Side-chain changes in an antibody Fv directed at a chagasin-domain protein

The target is the proteinase inhibitor I42 chagasin domain-containing protein from Mycobacteroides.

Target sequence: MRGWGLAVLLVGAVGCSSPVEQVSPSRTPVSSPGADVVATDFDNGGRVQLRVGQVFDIVLADDYETTNCQWHDKNGYDWAVLQPLGSLYDPHKKPPDGSQNATYTSRFTAKGPGAVHVTLSEEDNAYPPRVARSFSIDVDVTTESVNS

Starting Fv, numbered sequentially along each chain: VH: EVQLQESGPSLVKPSQTLSLTCSVTGDSVTSQEWSWIRKFPGNKLEYMGYILYKRIRPYHPSLKSRISITRDTSKNQYYLQLNSVTTEDTATYYCASQFLTVWGAGTTVTVSS VL: DIVLTQSPATLSVTPGDSVSLSCRASQSVKSGLHWYQQKSHESPRLLIKYANELASGIPSRFSGSGSGTDFTLSINSVETEDFGMYFCQQMYSTPYTFGGGTKLEIK

A model of the two together, with the target as the first chain:
Amino acid sequence: MRGWGLAVLLVGAVGCSSPVEQVSPSRTPVSSPGADVVATDFDNGGRVQLRVGQVFDIVLADDYETTNCQWHDKNGYDWAVLQPLGSLYDPHKKPPDGSQNATYTSRFTAKGPGAVHVTLSEEDNAYPPRVARSFSIDVDVTTESVNS
Amino acid sequence: EVQLQESGPSLVKPSQTLSLTCSVTGDSVTSQEWSWIRKFPGNKLEYMGYILYKRIRPYHPSLKSRISITRDTSKNQYYLQLNSVTTEDTATYYCASQFLTVWGAGTTVTVSS
Amino acid sequence: DIVLTQSPATLSVTPGDSVSLSCRASQSVKSGLHWYQQKSHESPRLLIKYANELASGIPSRFSGSGSGTDFTLSINSVETEDFGMYFCQQMYSTPYTFGGGTKLEIK
């Protein structure tokens, strides 16, 4: 009576072990309504430049329902330079690379001139948490550029 | 305009589970991080945790094993469960929006035999 | 855990006085410090966010200053409706923590 194949689905419960994650390159810019600048998984370890007053979104692949892991802003950067405005998990918005079924968005506003290093980590609920993936980006905020 | 209202029992016996409801109007329970905070006798405030969609974000470490925060999108509500309560869990419990900008009125829960 | 220490514990003043309330963090929270007012029988109300940004609908007699570890809430010309409890709170580092509060009372 009891089948062998389907009973083995339990493998996915160990930490943040994801289903197969594939990165399909996207050459098109990612749109995020209300944001002036958008970074994605492709910008991991990179750098972005903002002007004071701009809205900046970090949009990452996510699939909490499958992975049971959550993105967290690790903080530690100066909120007088880059101020967090909140985060959103959208179970119906796929990332541009098609690697996951959902997206996590962290939104910021460029508050004042300076440079910060932003780190996010995808963590399970263990204590201490285990990290499945990490994202980081250097953010430079300037006043308006002057080329005179 | 976002409004929050707590509801639940005012008296819970030791070792039982405290269950509270936060009703959200003016926004979706899935749109942001929704928090639970409590205020003990003597005016000490403690941040208990939050929920974003189905995802439960870090609880206060001292509560980790006893706390659960869940939601129901059809009722636009989110919930606090606190297991194995003692008299030390007697407090006024508040729900709050992201960054604690909007608070509910609070509900006082006494844990007593 | 980041400990927030508020002083004084109680401040007795006459309406019209200008006052300053202190909040000190055990380690830097940069600008991630917020101030709340709680009157008797009411829920807390956000006054100041991000150390110095006045929250929507809050009278301009309230202001905040400081960064890092030392923060101040100032009330210029205290009004009778201002009496109550004042709490600082940090959301810079988990677990998020609150100060012990300052009670502002009529002299």

All structures, and all gains, losses and neutral effects described here, are computed estimates rather than measurements.

(1) When it comes to heavy-chain Q98N, predicted binding stays about where it was. Glutamine at this CDR-H3 position only grazes target G86 and S87, and the shorter asparagine is similarly peripheral to target L85, G86 and S87. Exchanging one lightly engaged amide for another seems to matter little, and the starting design remains the current lead.

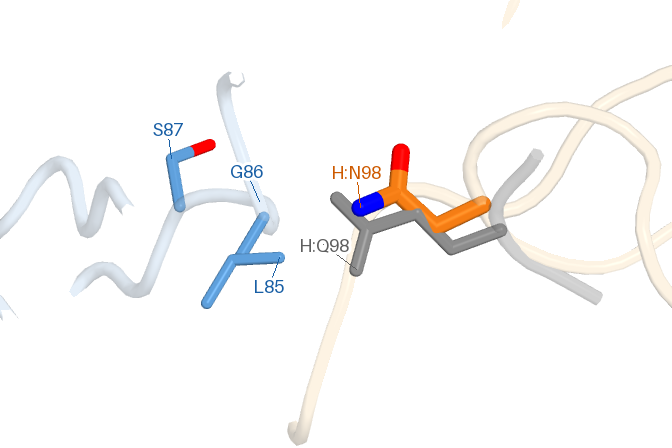
Heavy-chain Q98N beside target L85, G86 and S87, with the old side chain gray, the new one orange and target residues blue. These views use one predicted model apiece and draw its polar contacts as dashes; the text follows the consensus of the predictions, so the two can differ.

(2) For heavy-chain F99N, the prediction is weaker binding. The CDR-H3 phenylalanine lies against target P84, L85 and G86, a surface that a small polar amide is probably less able to cover. The mutant cannot be placed reliably on the target, so its contacts are unknown, and it is dropped.

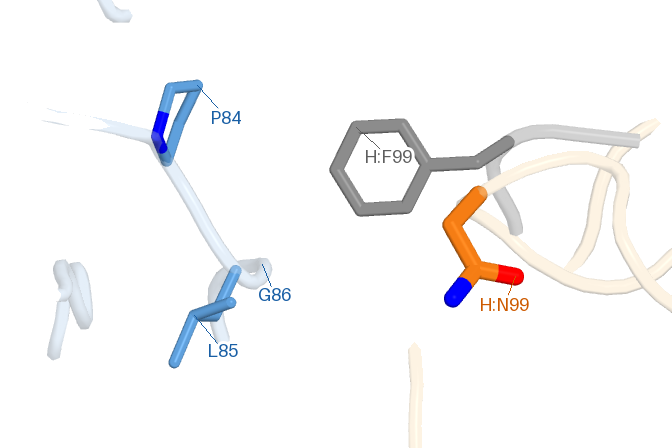
Heavy-chain F99N with target P84, L85 and G86.

(3) With heavy-chain F99G, the Fv is expected to hold the target less firmly. Glycine removes the side chain that covered target P84 to G86, and again no dependable binding geometry emerges. Both replacements suggest that the ring helps anchor the complex, and phenylalanine stays.

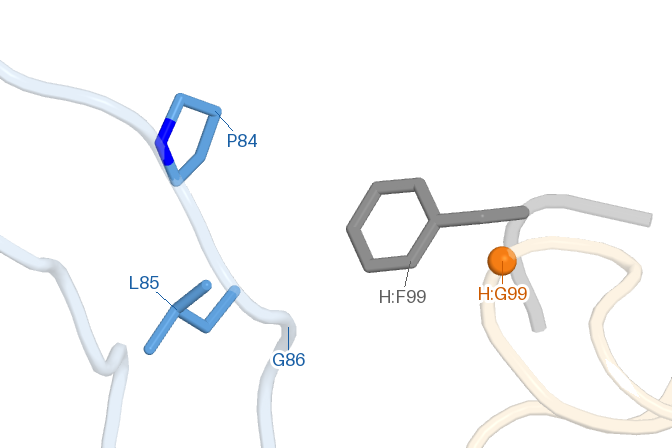
Heavy-chain F99G with target P84, L85 and G86.

(4) In the case of light-chain Y50S, predicted binding improves greatly. The CDR-L2 tyrosine rested against target W79 and Q83 and hydrogen-bonded to the P84 backbone, whereas serine only brushes W79 and Q83. Elsewhere, heavy-chain Y50 gains contact with target H72, and heavy-chain L52 with target Y104. Removing a bulky ring may let the whole Fv settle better, even though heavy-chain R57 now approaches the like-charged target K74. This mutant becomes the current lead.

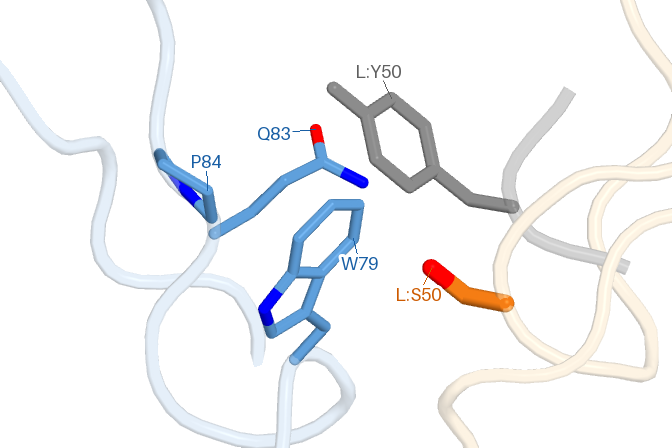
Light-chain Y50S with target W79, Q83 and P84.

(5) For light-chain M91H, the prediction is essentially no difference. Methionine and histidine at this CDR-L3 position both lie against target W79, so the ring appears simply to substitute for the flexible thioether. The change is not adopted.

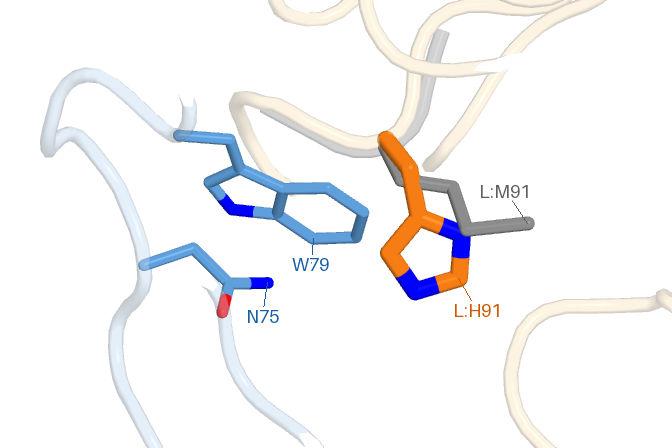
Light-chain M91H with target N75 and W79.

(6) With heavy-chain F99W, the modelled Fv holds the target far less firmly. Tryptophan keeps the contacts that phenylalanine makes in the current lead with target W79, P84 and L85, but loses G86. Hydrogen bonds from the heavy-chain K54 backbone to target Y64 and from light-chain E53 to target Q83 also disappear. The larger ring probably disturbs the seating of both chains, and phenylalanine is retained.

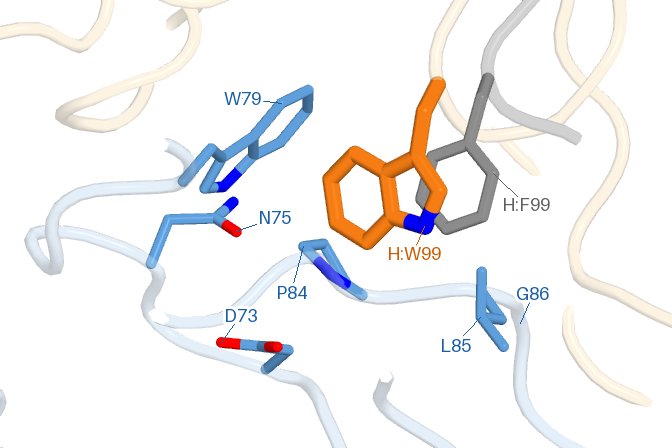
Heavy-chain F99W with target W79, P84, L85 and G86.

(7) As for heavy-chain R57Y, computed binding is about unchanged. Both side chains contact target H72. Tyrosine removes the positive charge near target K74, but gives up a salt bridge to target E123, and some contacts elsewhere lapse. Relief of repulsion may roughly offset these losses. The current lead keeps arginine.

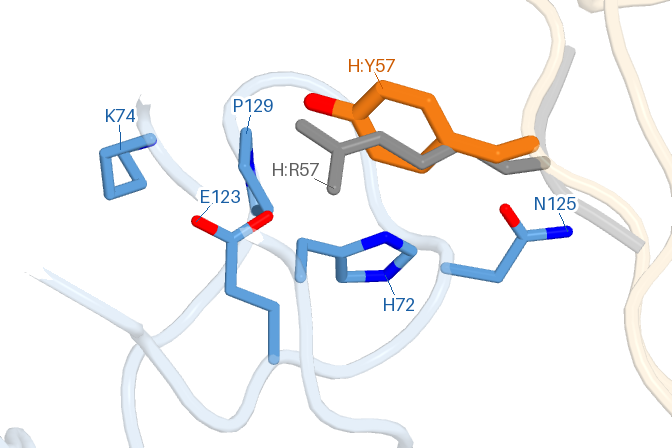
Heavy-chain R57Y with target H72, K74 and E123.

(8) For heavy-chain R55H, the prediction is stronger binding. The CDR-H2 arginine lay along target Y64 and Q70 and hydrogen-bonded to N125 and the E123 backbone. Histidine instead hydrogen-bonds to target Y64 and, through its own backbone, to Q70. A compact residue may suit this site better, despite losses that include the contact of heavy-chain L52 with target Y89. The change joins light-chain Y50S in the current lead.

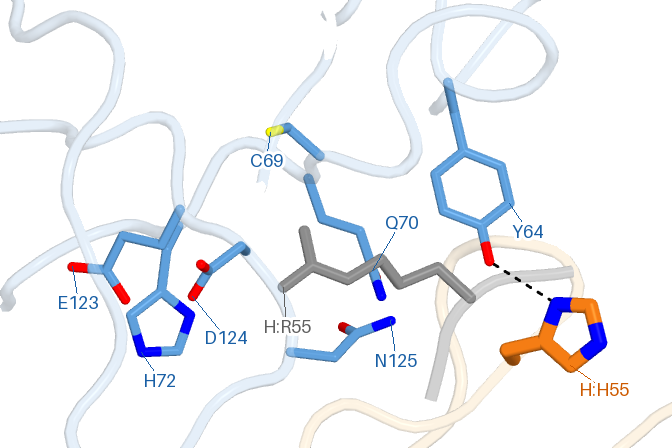
Heavy-chain R55H with target Y64, Q70, E123 and N125.

(9) With light-chain M91H, now made in this new background, the Fv is predicted to hold the target more firmly. Either residue still contacts target W79, and the differences lie elsewhere. Heavy-chain Y59 meets target Y127, heavy-chain Q98 hydrogen-bonds to the target L85 backbone, and heavy-chain R57 leaves target H72, K74 and E123. Since the same change was neutral before heavy-chain R55H, its benefit seems to depend on that residue, perhaps through a shift in overall orientation. This mutant becomes the current lead.

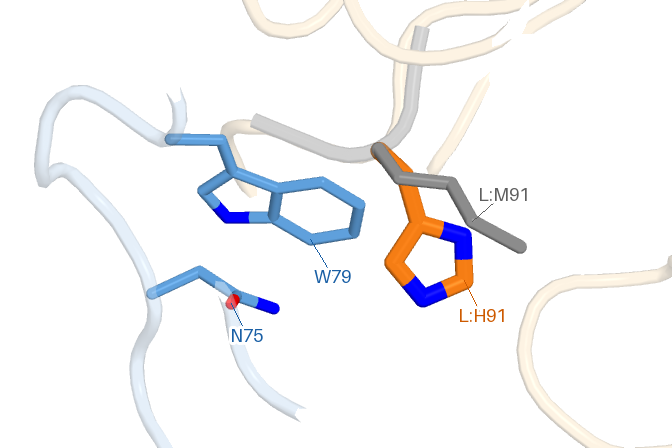
Light-chain M91H with target N75 and W79.

(10) When it comes to heavy-chain Y53H, predicted binding becomes much worse. Tyrosine contacts target D62, Y64, Q70 and Y89, and hydrogen-bonds to D62 and the W71 backbone. Histidine still touches target Y64, Q70 and Y89 but makes neither bond, probably because it lacks the reach of the phenol. Heavy-chain L52 also loses target S87 and L88, and the change is discarded.

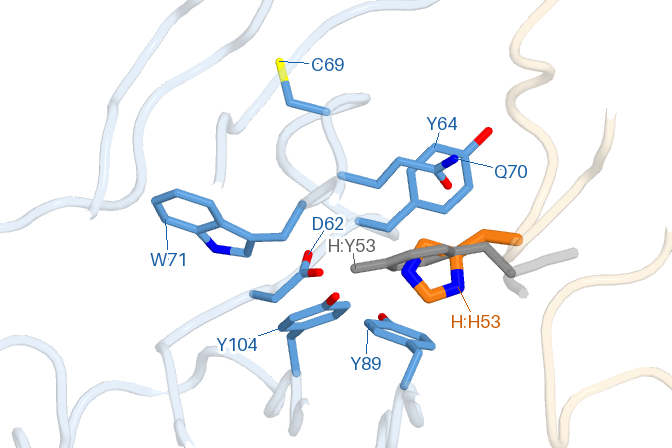
Heavy-chain Y53H with target D62, Y64, Q70, W71 and Y89.

(11) For heavy-chain S31G, the prediction is much weaker binding. The CDR-H1 serine only skims target S87 and L88, while glycine forms a backbone-to-backbone hydrogen bond with Y89. However, heavy-chain L52 parts from target S87 and L88, and heavy-chain Y53 loses its bond to target D62. The new bond apparently comes at the cost of the CDR-H2 fit, so serine stays.

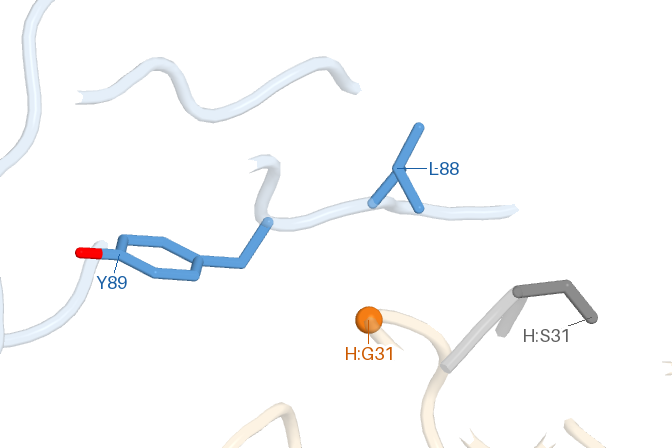
Heavy-chain S31G with target L88 and Y89, the old binder superimposed on the new pose.

(12) With light-chain Y92L, the Fv is expected to hold the target far less firmly. Tyrosine covers target G76 and Y77 and bonds to the G76 backbone through both its main chain and its side chain. Leucine touches only target G76 and makes neither bond. A new bond from light-chain K30 to that backbone seems insufficient compensation, and the change is rejected.

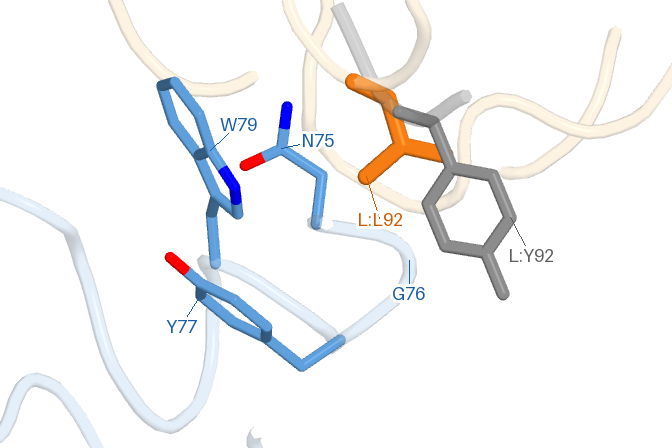
Light-chain Y92L with target N75, G76, Y77 and W79.

(13) In the case of light-chain K30R, computed binding falls sharply. The CDR-L1 lysine rests against target D78, whereas arginine finds no stable partner despite carrying the same charge. Its broader guanidinium group may fit poorly here. Heavy-chain contacts with target Y64 and L88 are also lost, and lysine is kept.

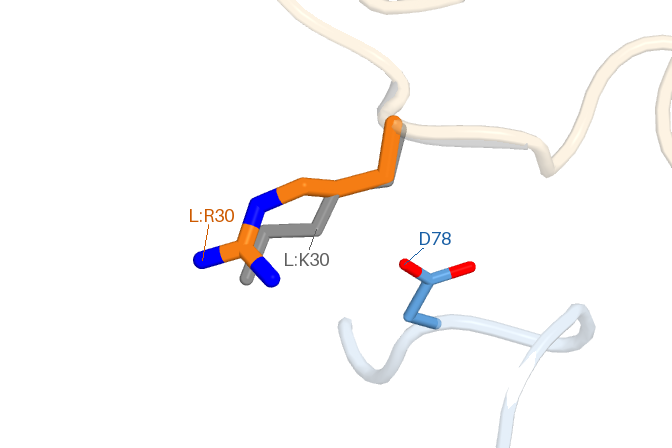
Light-chain K30R with target D78.

(14) For light-chain H91L, the prediction is a large loss of binding. Leucine contacts target W79, as histidine and methionine do, so the local contacts do not explain the result. Across the interface, heavy-chain Y53 exchanges target D62 and Q70 for E65 and P91, suggesting that the branched side chain favors a different seating. The current lead stands.

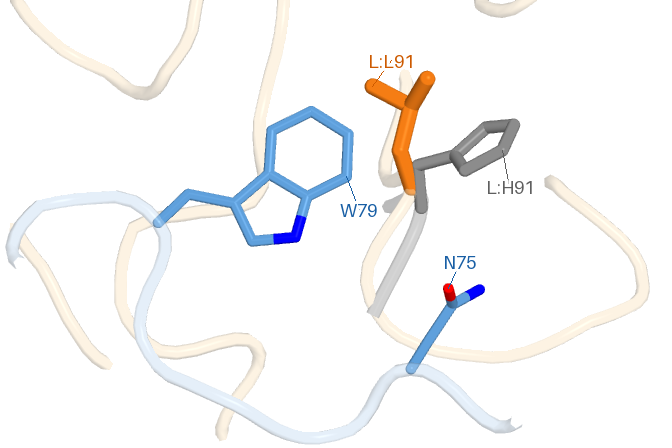
Light-chain H91L with target N75 and W79.

The best design is mutant 9, which combines light-chain Y50S and M91H with heavy-chain R55H. It is predicted to bind far better than the starting Fv, and its interface is modelled with confidence.

Final sequences: VH: EVQLQESGPSLVKPSQTLSLTCSVTGDSVTSQEWSWIRKFPGNKLEYMGYILYKHIRPYHPSLKSRISITRDTSKNQYYLQLNSVTTEDTATYYCASQFLTVWGAGTTVTVSS VL: DIVLTQSPATLSVTPGDSVSLSCRASQSVKSGLHWYQQKSHESPRLLIKSANELASGIPSRFSGSGSGTDFTLSINSVETEDFGMYFCQQHYSTPYTFGGGTKLEIK

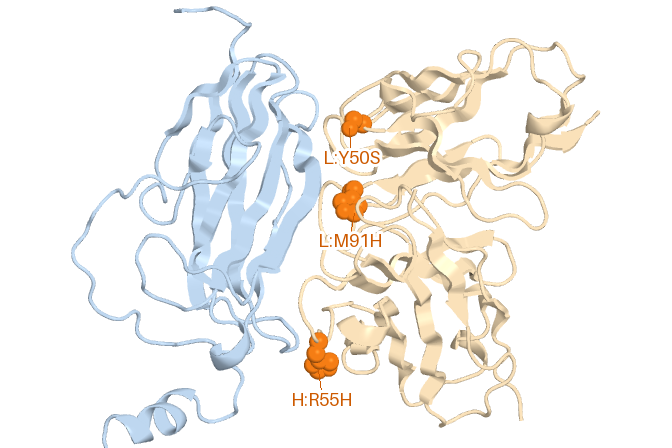
The final complex, with the target pale blue, the binder pale orange and side chains that differ from the start as orange spheres.

Against this target, the predictions favor aromatic residues of particular size and reach: phenylalanine at heavy-chain 99 over target W79 and P84 to G86, tyrosine at heavy-chain 53 bonding to target D62 and W71, and tyrosine at light-chain 92 along target G76 and Y77. Around these, they favor a small serine at light-chain 50 near target Q83, lysine at light-chain 30 beside target D78, and histidine at heavy-chain 55 near target Y64 and Q70. Once that histidine is present, another at light-chain 91, against target W79, adds to predicted binding.

The predictions argue against shrinking or enlarging heavy-chain F99, shortening heavy-chain Y53, or placing leucine at light-chain 91 or 92. Even the modest-looking heavy-chain S31G and light-chain K30R are strongly disfavored. A change is best judged across the whole interface, since a local hydrogen bond can be lost while predicted binding improves, or gained while it worsens.